# Designing a minibinder for putative 40S ribosomal protein S15a

Target, putative eukaryotic 40S ribosomal protein S15a: MTMMSVLANALRCIAGAERRGKRQVLIRPSSKVVVKFLQVMQKHGYIGEFEIVDDHRAGKIVVNLNGRLNKCGAICPRFDCTARDFEKWVKNILPSRQFGFVVLTTSLGIMDHEEARARNTGGKVLGFFY

Starting binder: PSLAERIVSLFKKASRNDRYIILAILMFMVDRFSDEEKEFLRRNLERLVEESGGDEDLKMMIDQVFQ

The predicted pose of the binder on its target:
Amino acid sequence: MTMMSVLANALRCIAGAERRGKRQVLIRPSSKVVVKFLQVMQKHGYIGEFEIVDDHRAGKIVVNLNGRLNKCGAICPRFDCTARDFEKWVKNILPSRQFGFVVLTTSLGIMDHEEARARNTGGKVLGFFY
Amino acid sequence: PSLAERIVSLFKKASRNDRYIILAILMFMVDRFSDEEKEFLRRNLERLVEESGGDEDLKMMIDQVFQ
Repeated sequence: MTMMSVLANALRCIAGAERRGKRQVLIRPSSKVVVKFLQVMQKHGYIGEFEIVDDHRAGKIVVNLNGRLNKCGAICPRFDCTARDFEKWVKNILPSRQFGFVVLTTSLGIMDHEEARARNTGGKVLGFFY
Repeated sequence: PSLAERIVSLFKKASRNDRYIILAILMFMVDRFSDEEKEFLRRNLERLVEESGGDEDLKMMIDQVFQ
């Protein structure tokens, strides 16, 4: 299973559980990319706390849901994007500032587009949430 | 012009990489369009990709947006 496939499956499960009104969702396997993505979502308050459970295998993640997540998903294919280019097009297309977040993998780590802008960096787009 | 028409116009002029960016932005807003507007967007964006050489990755992303 590729890292993108693991991420896409994890985010689909989270979005599905939120749509069904569940308070928790179990994600497996645990991977660094999934954990980093969840950290970004938690930072912005779209999910609650999550816990990584060592099951002596690939691991599991228990995610608490708070009803604030409307949608999330991986974006395929991955393409290069700077935070400045992304924000340029957002300003051109979206009249409202509030639209959610794009998550990037950059040389400085996995981060949302606001952090990427602050660090004047870019990378490949992993996914989104709102 | 409508927002859907403006998006088609911007996509027509955009570079290949900027087309990906526009499609990513559409993922945030596609649910705000009517079924008629979604069909207009999908049809015109697919046509523009075909006219530009039929990039399979762009086609796949269009499918992801309007799925």

All structures and binding changes here are computed predictions, not measurements.

## Design 1

Q: Binder Leu3 grazes target Ile93, while binder Phe28 nestles against target Phe99, Gly100, Phe101, Val102, Phe128 and Tyr130. What does Leu3Val + Phe28Asp do?

A: Predicted affinity decreases sharply, so the starting binder remains the template, the best design so far. Val3 has no lasting contact. Asp28 keeps target Phe99 and Tyr130 and hydrogen-bonds to the Gly100 backbone. Placing a charge in this aromatic patch probably costs more than new hydrogen bonds here and nearby repay.

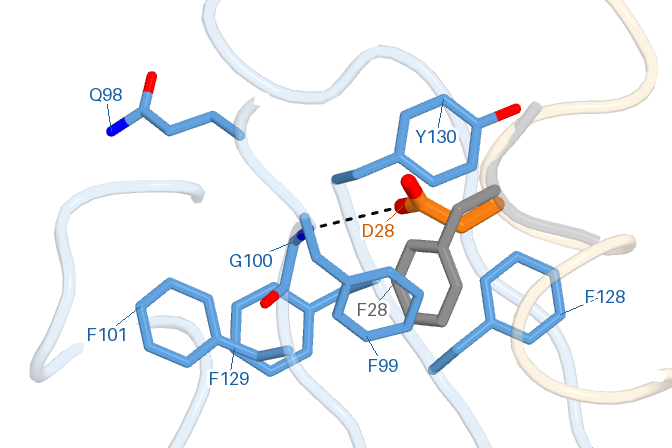
Phe28Asp near target Phe99, Phe128 and Tyr130, with the old side chain gray, the new one orange and target residues blue. In every panel, a dashed line is a polar contact in that particular model; the discussion ignores those that don't recur across predictions.

## Design 2

Q: On binder helix 2, Met27 touches target Ile75 and Phe128, and Met29 touches target Ile93 and Leu94. How does Met27Trp + Met29Trp fare?

A: The modelled interaction gets weaker, and the template stays. Trp27 keeps the same partners, while Trp29 shifts to target Leu94 and Pro95. One or both bulky rings may fit less easily than flexible methionine.

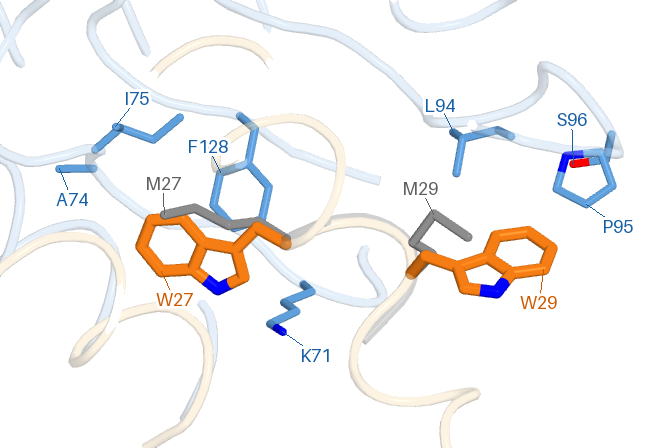
Met27Trp + Met29Trp beside target Ile75, Leu94, Pro95 and Phe128.

## Design 3

Q: Binder Ile25, on helix 2, sits among target Phe86, Trp89, Val90, Ile93 and Leu94. What follows from Ile25Val?

A: Predicted affinity increases, and this design becomes the template. Valine reaches all the same residues with one carbon fewer, suggesting a tight hydrophobic pocket that holds the smaller side chain more comfortably.

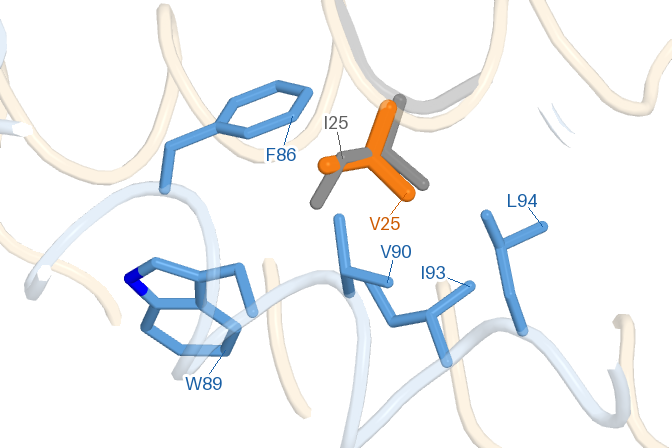
Ile25Val among target Phe86, Trp89, Val90, Ile93 and Leu94.

## Design 4

Q: Binder Asp18 lies against target Trp89 and hydrogen-bonds to it. Binder Phe28 covers its aromatic patch, now including target Phe86. What about Asp18Leu + Phe28Leu?

A: The pair is computed to be highly unfavorable and is dropped. Leu18 touches target Trp89 without the hydrogen bond, and Leu28 reaches only target Phe86, Phe99 and Phe128. Binder Leu10, Asn17 and Ile21 also lose contacts. The missing bond, the missing ring or both could be responsible.

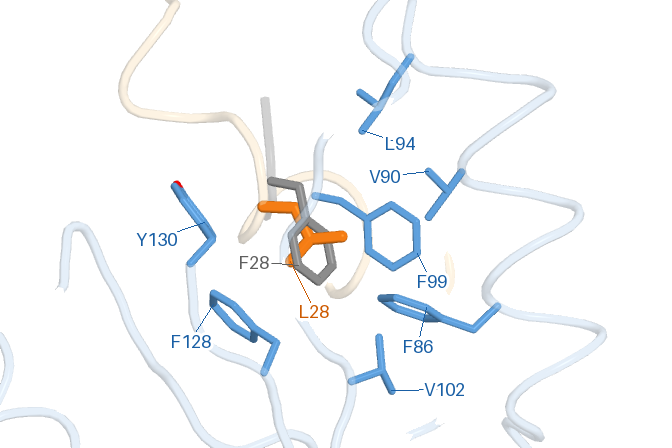
Phe28Leu facing target Phe86, Phe99, Phe128 and Tyr130.

## Design 5

Q: Early in helix 2, binder Asn17 hydrogen-bonds to the backbone of target Asp80. How does Asn17Val compare with the template?

A: It is expected to be a weaker binder and is set aside. Valine only brushes target Asp80, and binder Ile21 and Gln64 lose contacts too. The likely cause is that a hydrocarbon side chain cannot supply the amide's hydrogen bond.

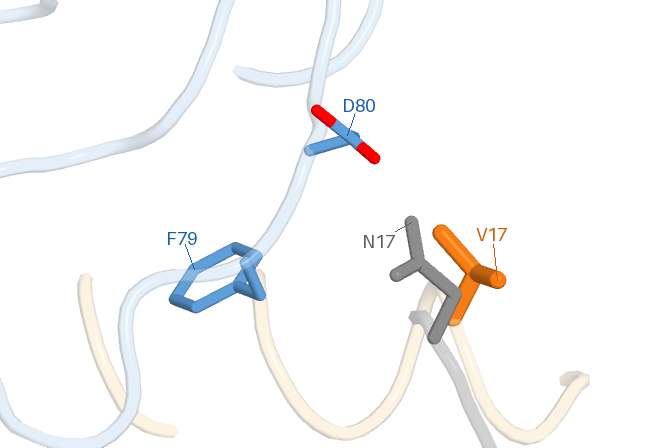
Asn17Val next to target Phe79 and Asp80.

## Design 6

Q: Binder Arg6, on helix 1, hydrogen-bonds to the target's Asn92 backbone. Binder Met60, on helix 4, rests on target Cys76 and Pro77. What does Arg6His + Met60Arg do?

A: Predicted affinity is about the same, so the template stands. His6 preserves the hydrogen bond, while Arg60 makes no persistent contact. The methionine's packing may therefore contribute little.

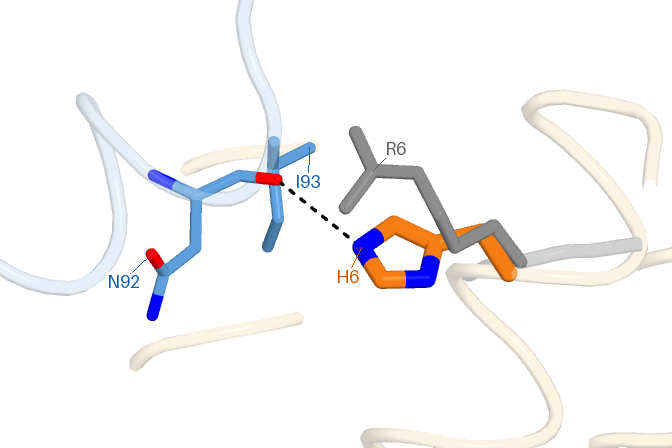
Arg6His near target Asn92 and Ile93.

## Design 7

Q: Binder Asp57, on helix 4, leans on target Pro77. What happens with Asp57Phe?

A: The predicted effect is roughly neutral, and the replacement is not kept. Phe57 meets the same proline and finds no further partner, so extra hydrophobic surface seems to offer little here.

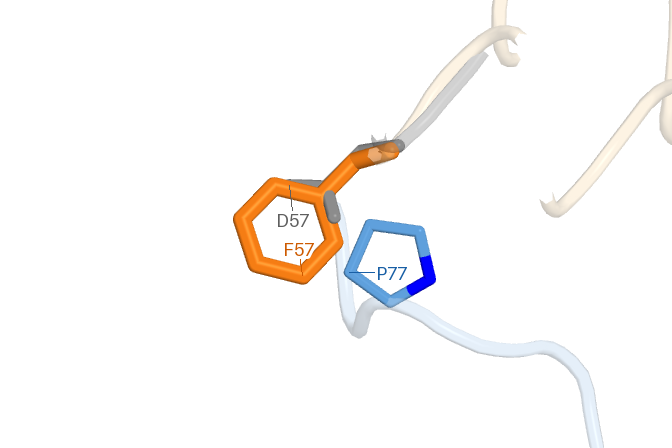
Asp57Phe beside target Pro77.

## Design 8

Q: Binder Val25 occupies the pocket around target Val90, and binder Met29 touches target Ile93 and Leu94. How does Val25Phe + Met29Phe fare?

A: The modelled interaction gets much weaker, leaving the template unchanged. Phe25 loses target Val90 and Ile93, while Phe29 lies against target Leu94 and Phe99. The hydrogen bond from binder Asp18 to target Trp89 also disappears. The added bulk plausibly wedges helix 2 out of position, though neither ring is tested alone.

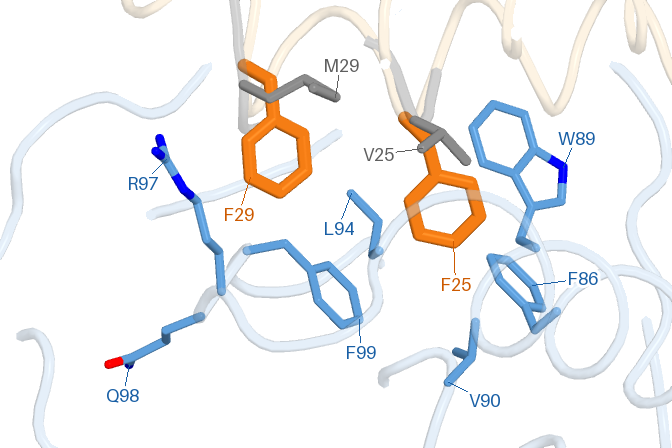
Val25Phe + Met29Phe with target Phe86, Trp89, Leu94 and Phe99.

## Design 9

Q: Binder Asp18 hydrogen-bonds to target Trp89, and binder Asp57 touches target Pro77. What comes of Asp18Phe + Asp57Gly?

A: The predicted effect is strongly negative, and both are discarded. Phe18 touches target Trp89 but loses the bond to its indole NH, and Gly57 only skims target Cys76 and Pro77. Binder Ile22, Val25 and Met60 lose some packing. The lost bond is a likely contributor, although glycine may also loosen helix 4.

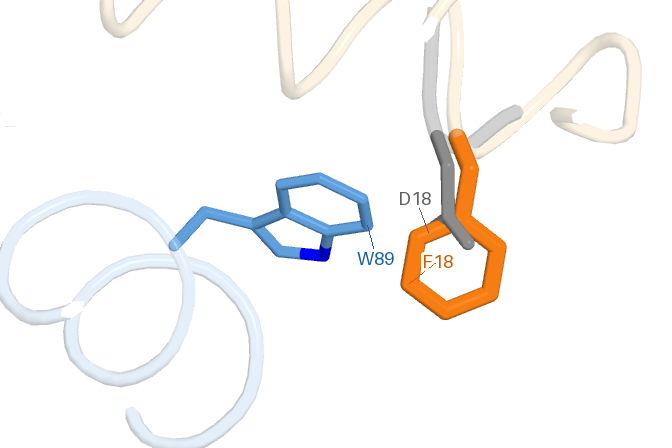
Asp18Phe against target Trp89.

## Design 10

Q: Binder Val25 contacts target Phe86, Trp89, Val90, Ile93 and Leu94. What does Val25Leu do?

A: Predicted affinity decreases greatly, so valine stays. Leu25 misses target Leu94, and binder Phe28 loses target Phe86. Leucine is the same size as the original isoleucine but branches farther from the backbone, so the pocket may select for shape as well as compactness.

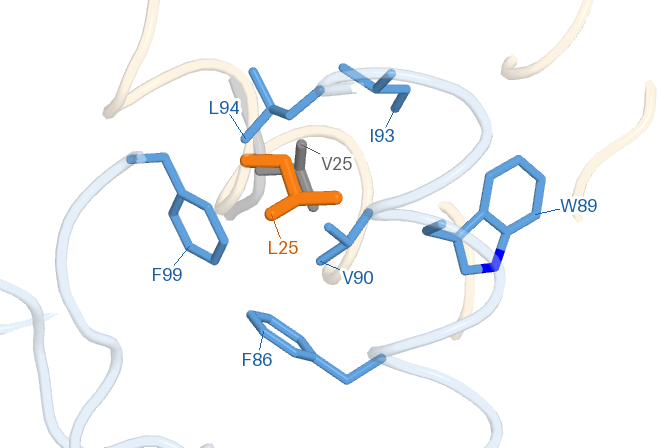
Val25Leu among target Phe86, Trp89, Val90, Ile93 and Leu94.

## Design 11

Q: On binder helix 2, Tyr20 lies against target Pro77 and Phe79, and Met29 against target Ile93 and Leu94. What about Tyr20Leu + Met29Ile?

A: The pair is computed to be favorable and joins Val25 in the template. Leu20 keeps only target Phe79, and Ile29 only target Leu94. Binder Phe28 and Gln64 also shed contacts. These losses do not explain the gain, and neither replacement can be credited alone.

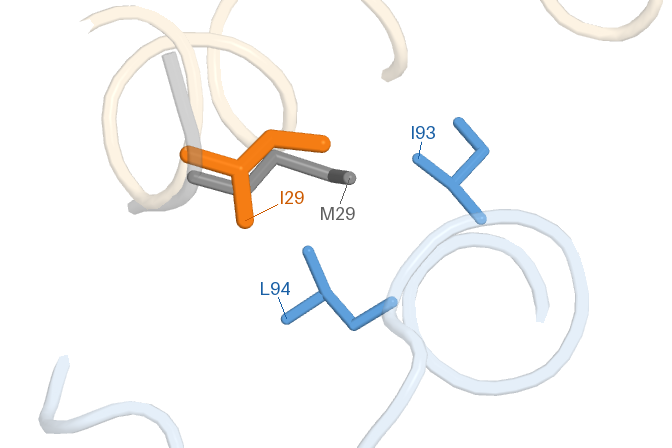
Met29Ile beside target Ile93 and Leu94.

## Design 12

Q: Binder Ile22, on helix 2, presses against target Trp89 and Ile93. How does Ile22Phe compare?

A: This design is expected to be a much weaker binder and is not kept. Phe22 has the same partners, but binder Leu10 loses target Trp89 and binder Gln64 loses target Ile75. The larger ring may disturb how the helices sit on the target.

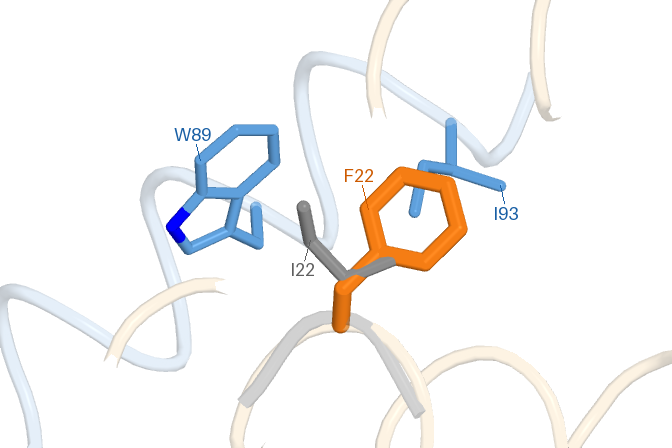
Ile22Phe facing target Trp89 and Ile93.

## Design 13

Q: Binder Ala24 just reaches target Ile75 and Phe79, while binder Met27 rests on target Ile75 and Phe128. What follows from Ala24Leu + Met27Phe?

A: The modelled interaction hardly changes, and the template stays. Leu24 extends to target Phe79, Phe86, Val102 and Val125, and Phe27 keeps the methionine's partners. Binder Ile21, however, loses target Phe79 and Phe86, so the new packing may simply displace the old.

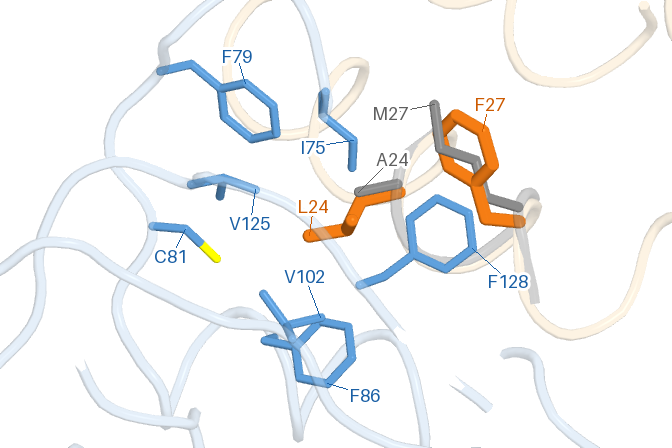
Ala24Leu + Met27Phe near target Ile75, Phe79, Phe86 and Phe128.

## Design 14

Q: Binder Leu45, on helix 3, has no regular contact with the target. What does Leu45Phe do?

A: Predicted affinity stays about level, and leucine is retained. Phe45 does not engage the target either, which probably explains the result.

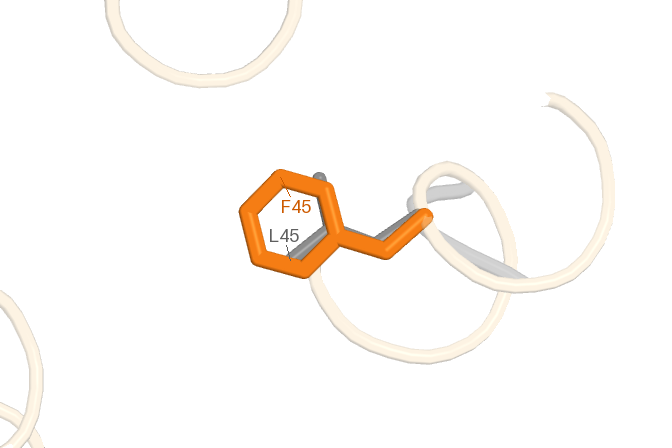
Leu45Phe, with no target residue near enough to show.

## Design 15

Q: Binder Leu10, on helix 1, touches target Trp89, and binder Val30, on helix 2, grazes target Lys71. How does Leu10Ile + Val30Ile fare?

A: The predicted effect is negative, so neither is adopted. Ile10 touches target Ile93 as well as Trp89, while Ile30 has no lasting partner. The contacts offer no clear explanation.

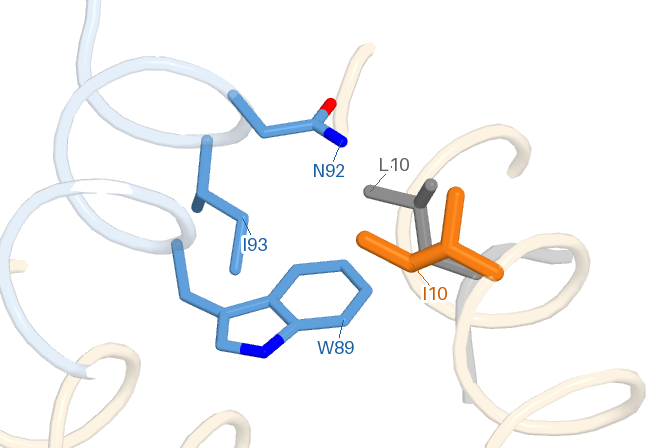
Leu10Ile near target Trp89, Asn92 and Ile93.

## Design 16

Q: Binder Arg6 hydrogen-bonds to the backbone of target Asn92. What happens with Arg6Leu?

A: The replacement is computed to be about neutral, and arginine stays. Leu6 only brushes target Asn92, suggesting that this hydrogen bond adds little.

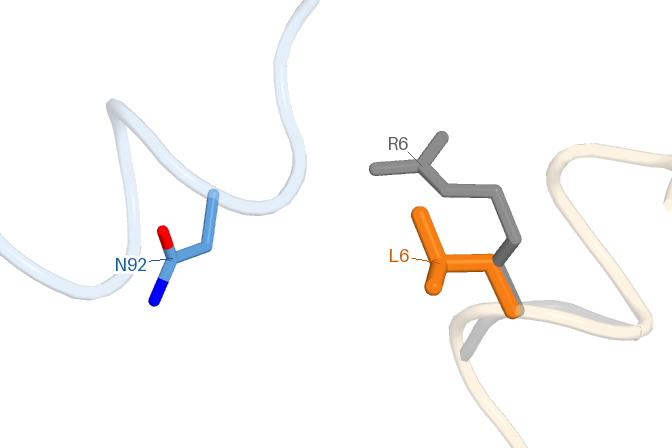
Arg6Leu beside target Asn92.

## The best design

The final template carries Tyr20Leu + Ile25Val + Met29Ile. Its interface is confidently predicted, and it is expected to be a much stronger binder than the starting design.

Final binder: PSLAERIVSLFKKASRNDRLIILAVLMFIVDRFSDEEKEFLRRNLERLVEESGGDEDLKMMIDQVFQ

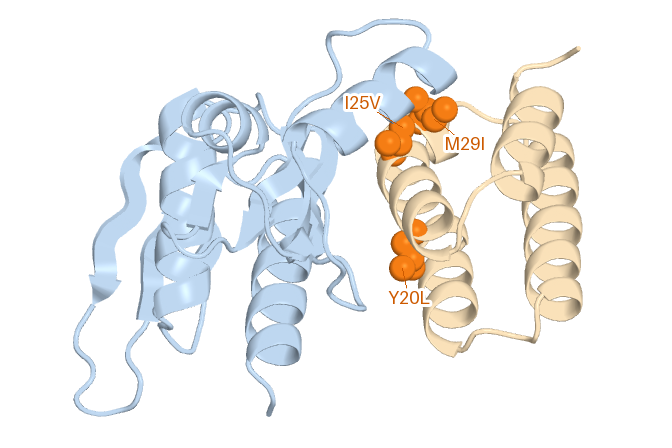
The final complex, with the target pale blue, the binder pale orange and the side chains from Tyr20Leu + Ile25Val + Met29Ile as orange spheres.

## What this target wants

The predictions favor a closely fitted hydrophobic face on binder helix 2. Binder Ile21, Ile22 and Val25 cover the target surface around Phe86, Trp89 and Ile93. Valine is the best residue tried at position 25, and isoleucine is preferred to phenylalanine at 22. Binder Leu20 and Ile29 are favored as a pair.

They also favor keeping binder Asn17 for its hydrogen bond to the target's Asp80 backbone. Binder Asp18, bonded to target Trp89, and binder Phe28, in the aromatic patch around target Phe99 and Phe128, look important too, though each is only replaced alongside another residue. Binder positions 6, 45, 57 and 60 appear more tolerant.

The modelled results argue against leucine at binder position 25, added aromatic bulk at 22 and probably at 25 and 29, a charged or smaller residue at 28, and nonpolar side chains at 17 or 18. Fit appears to matter more than additional contacts.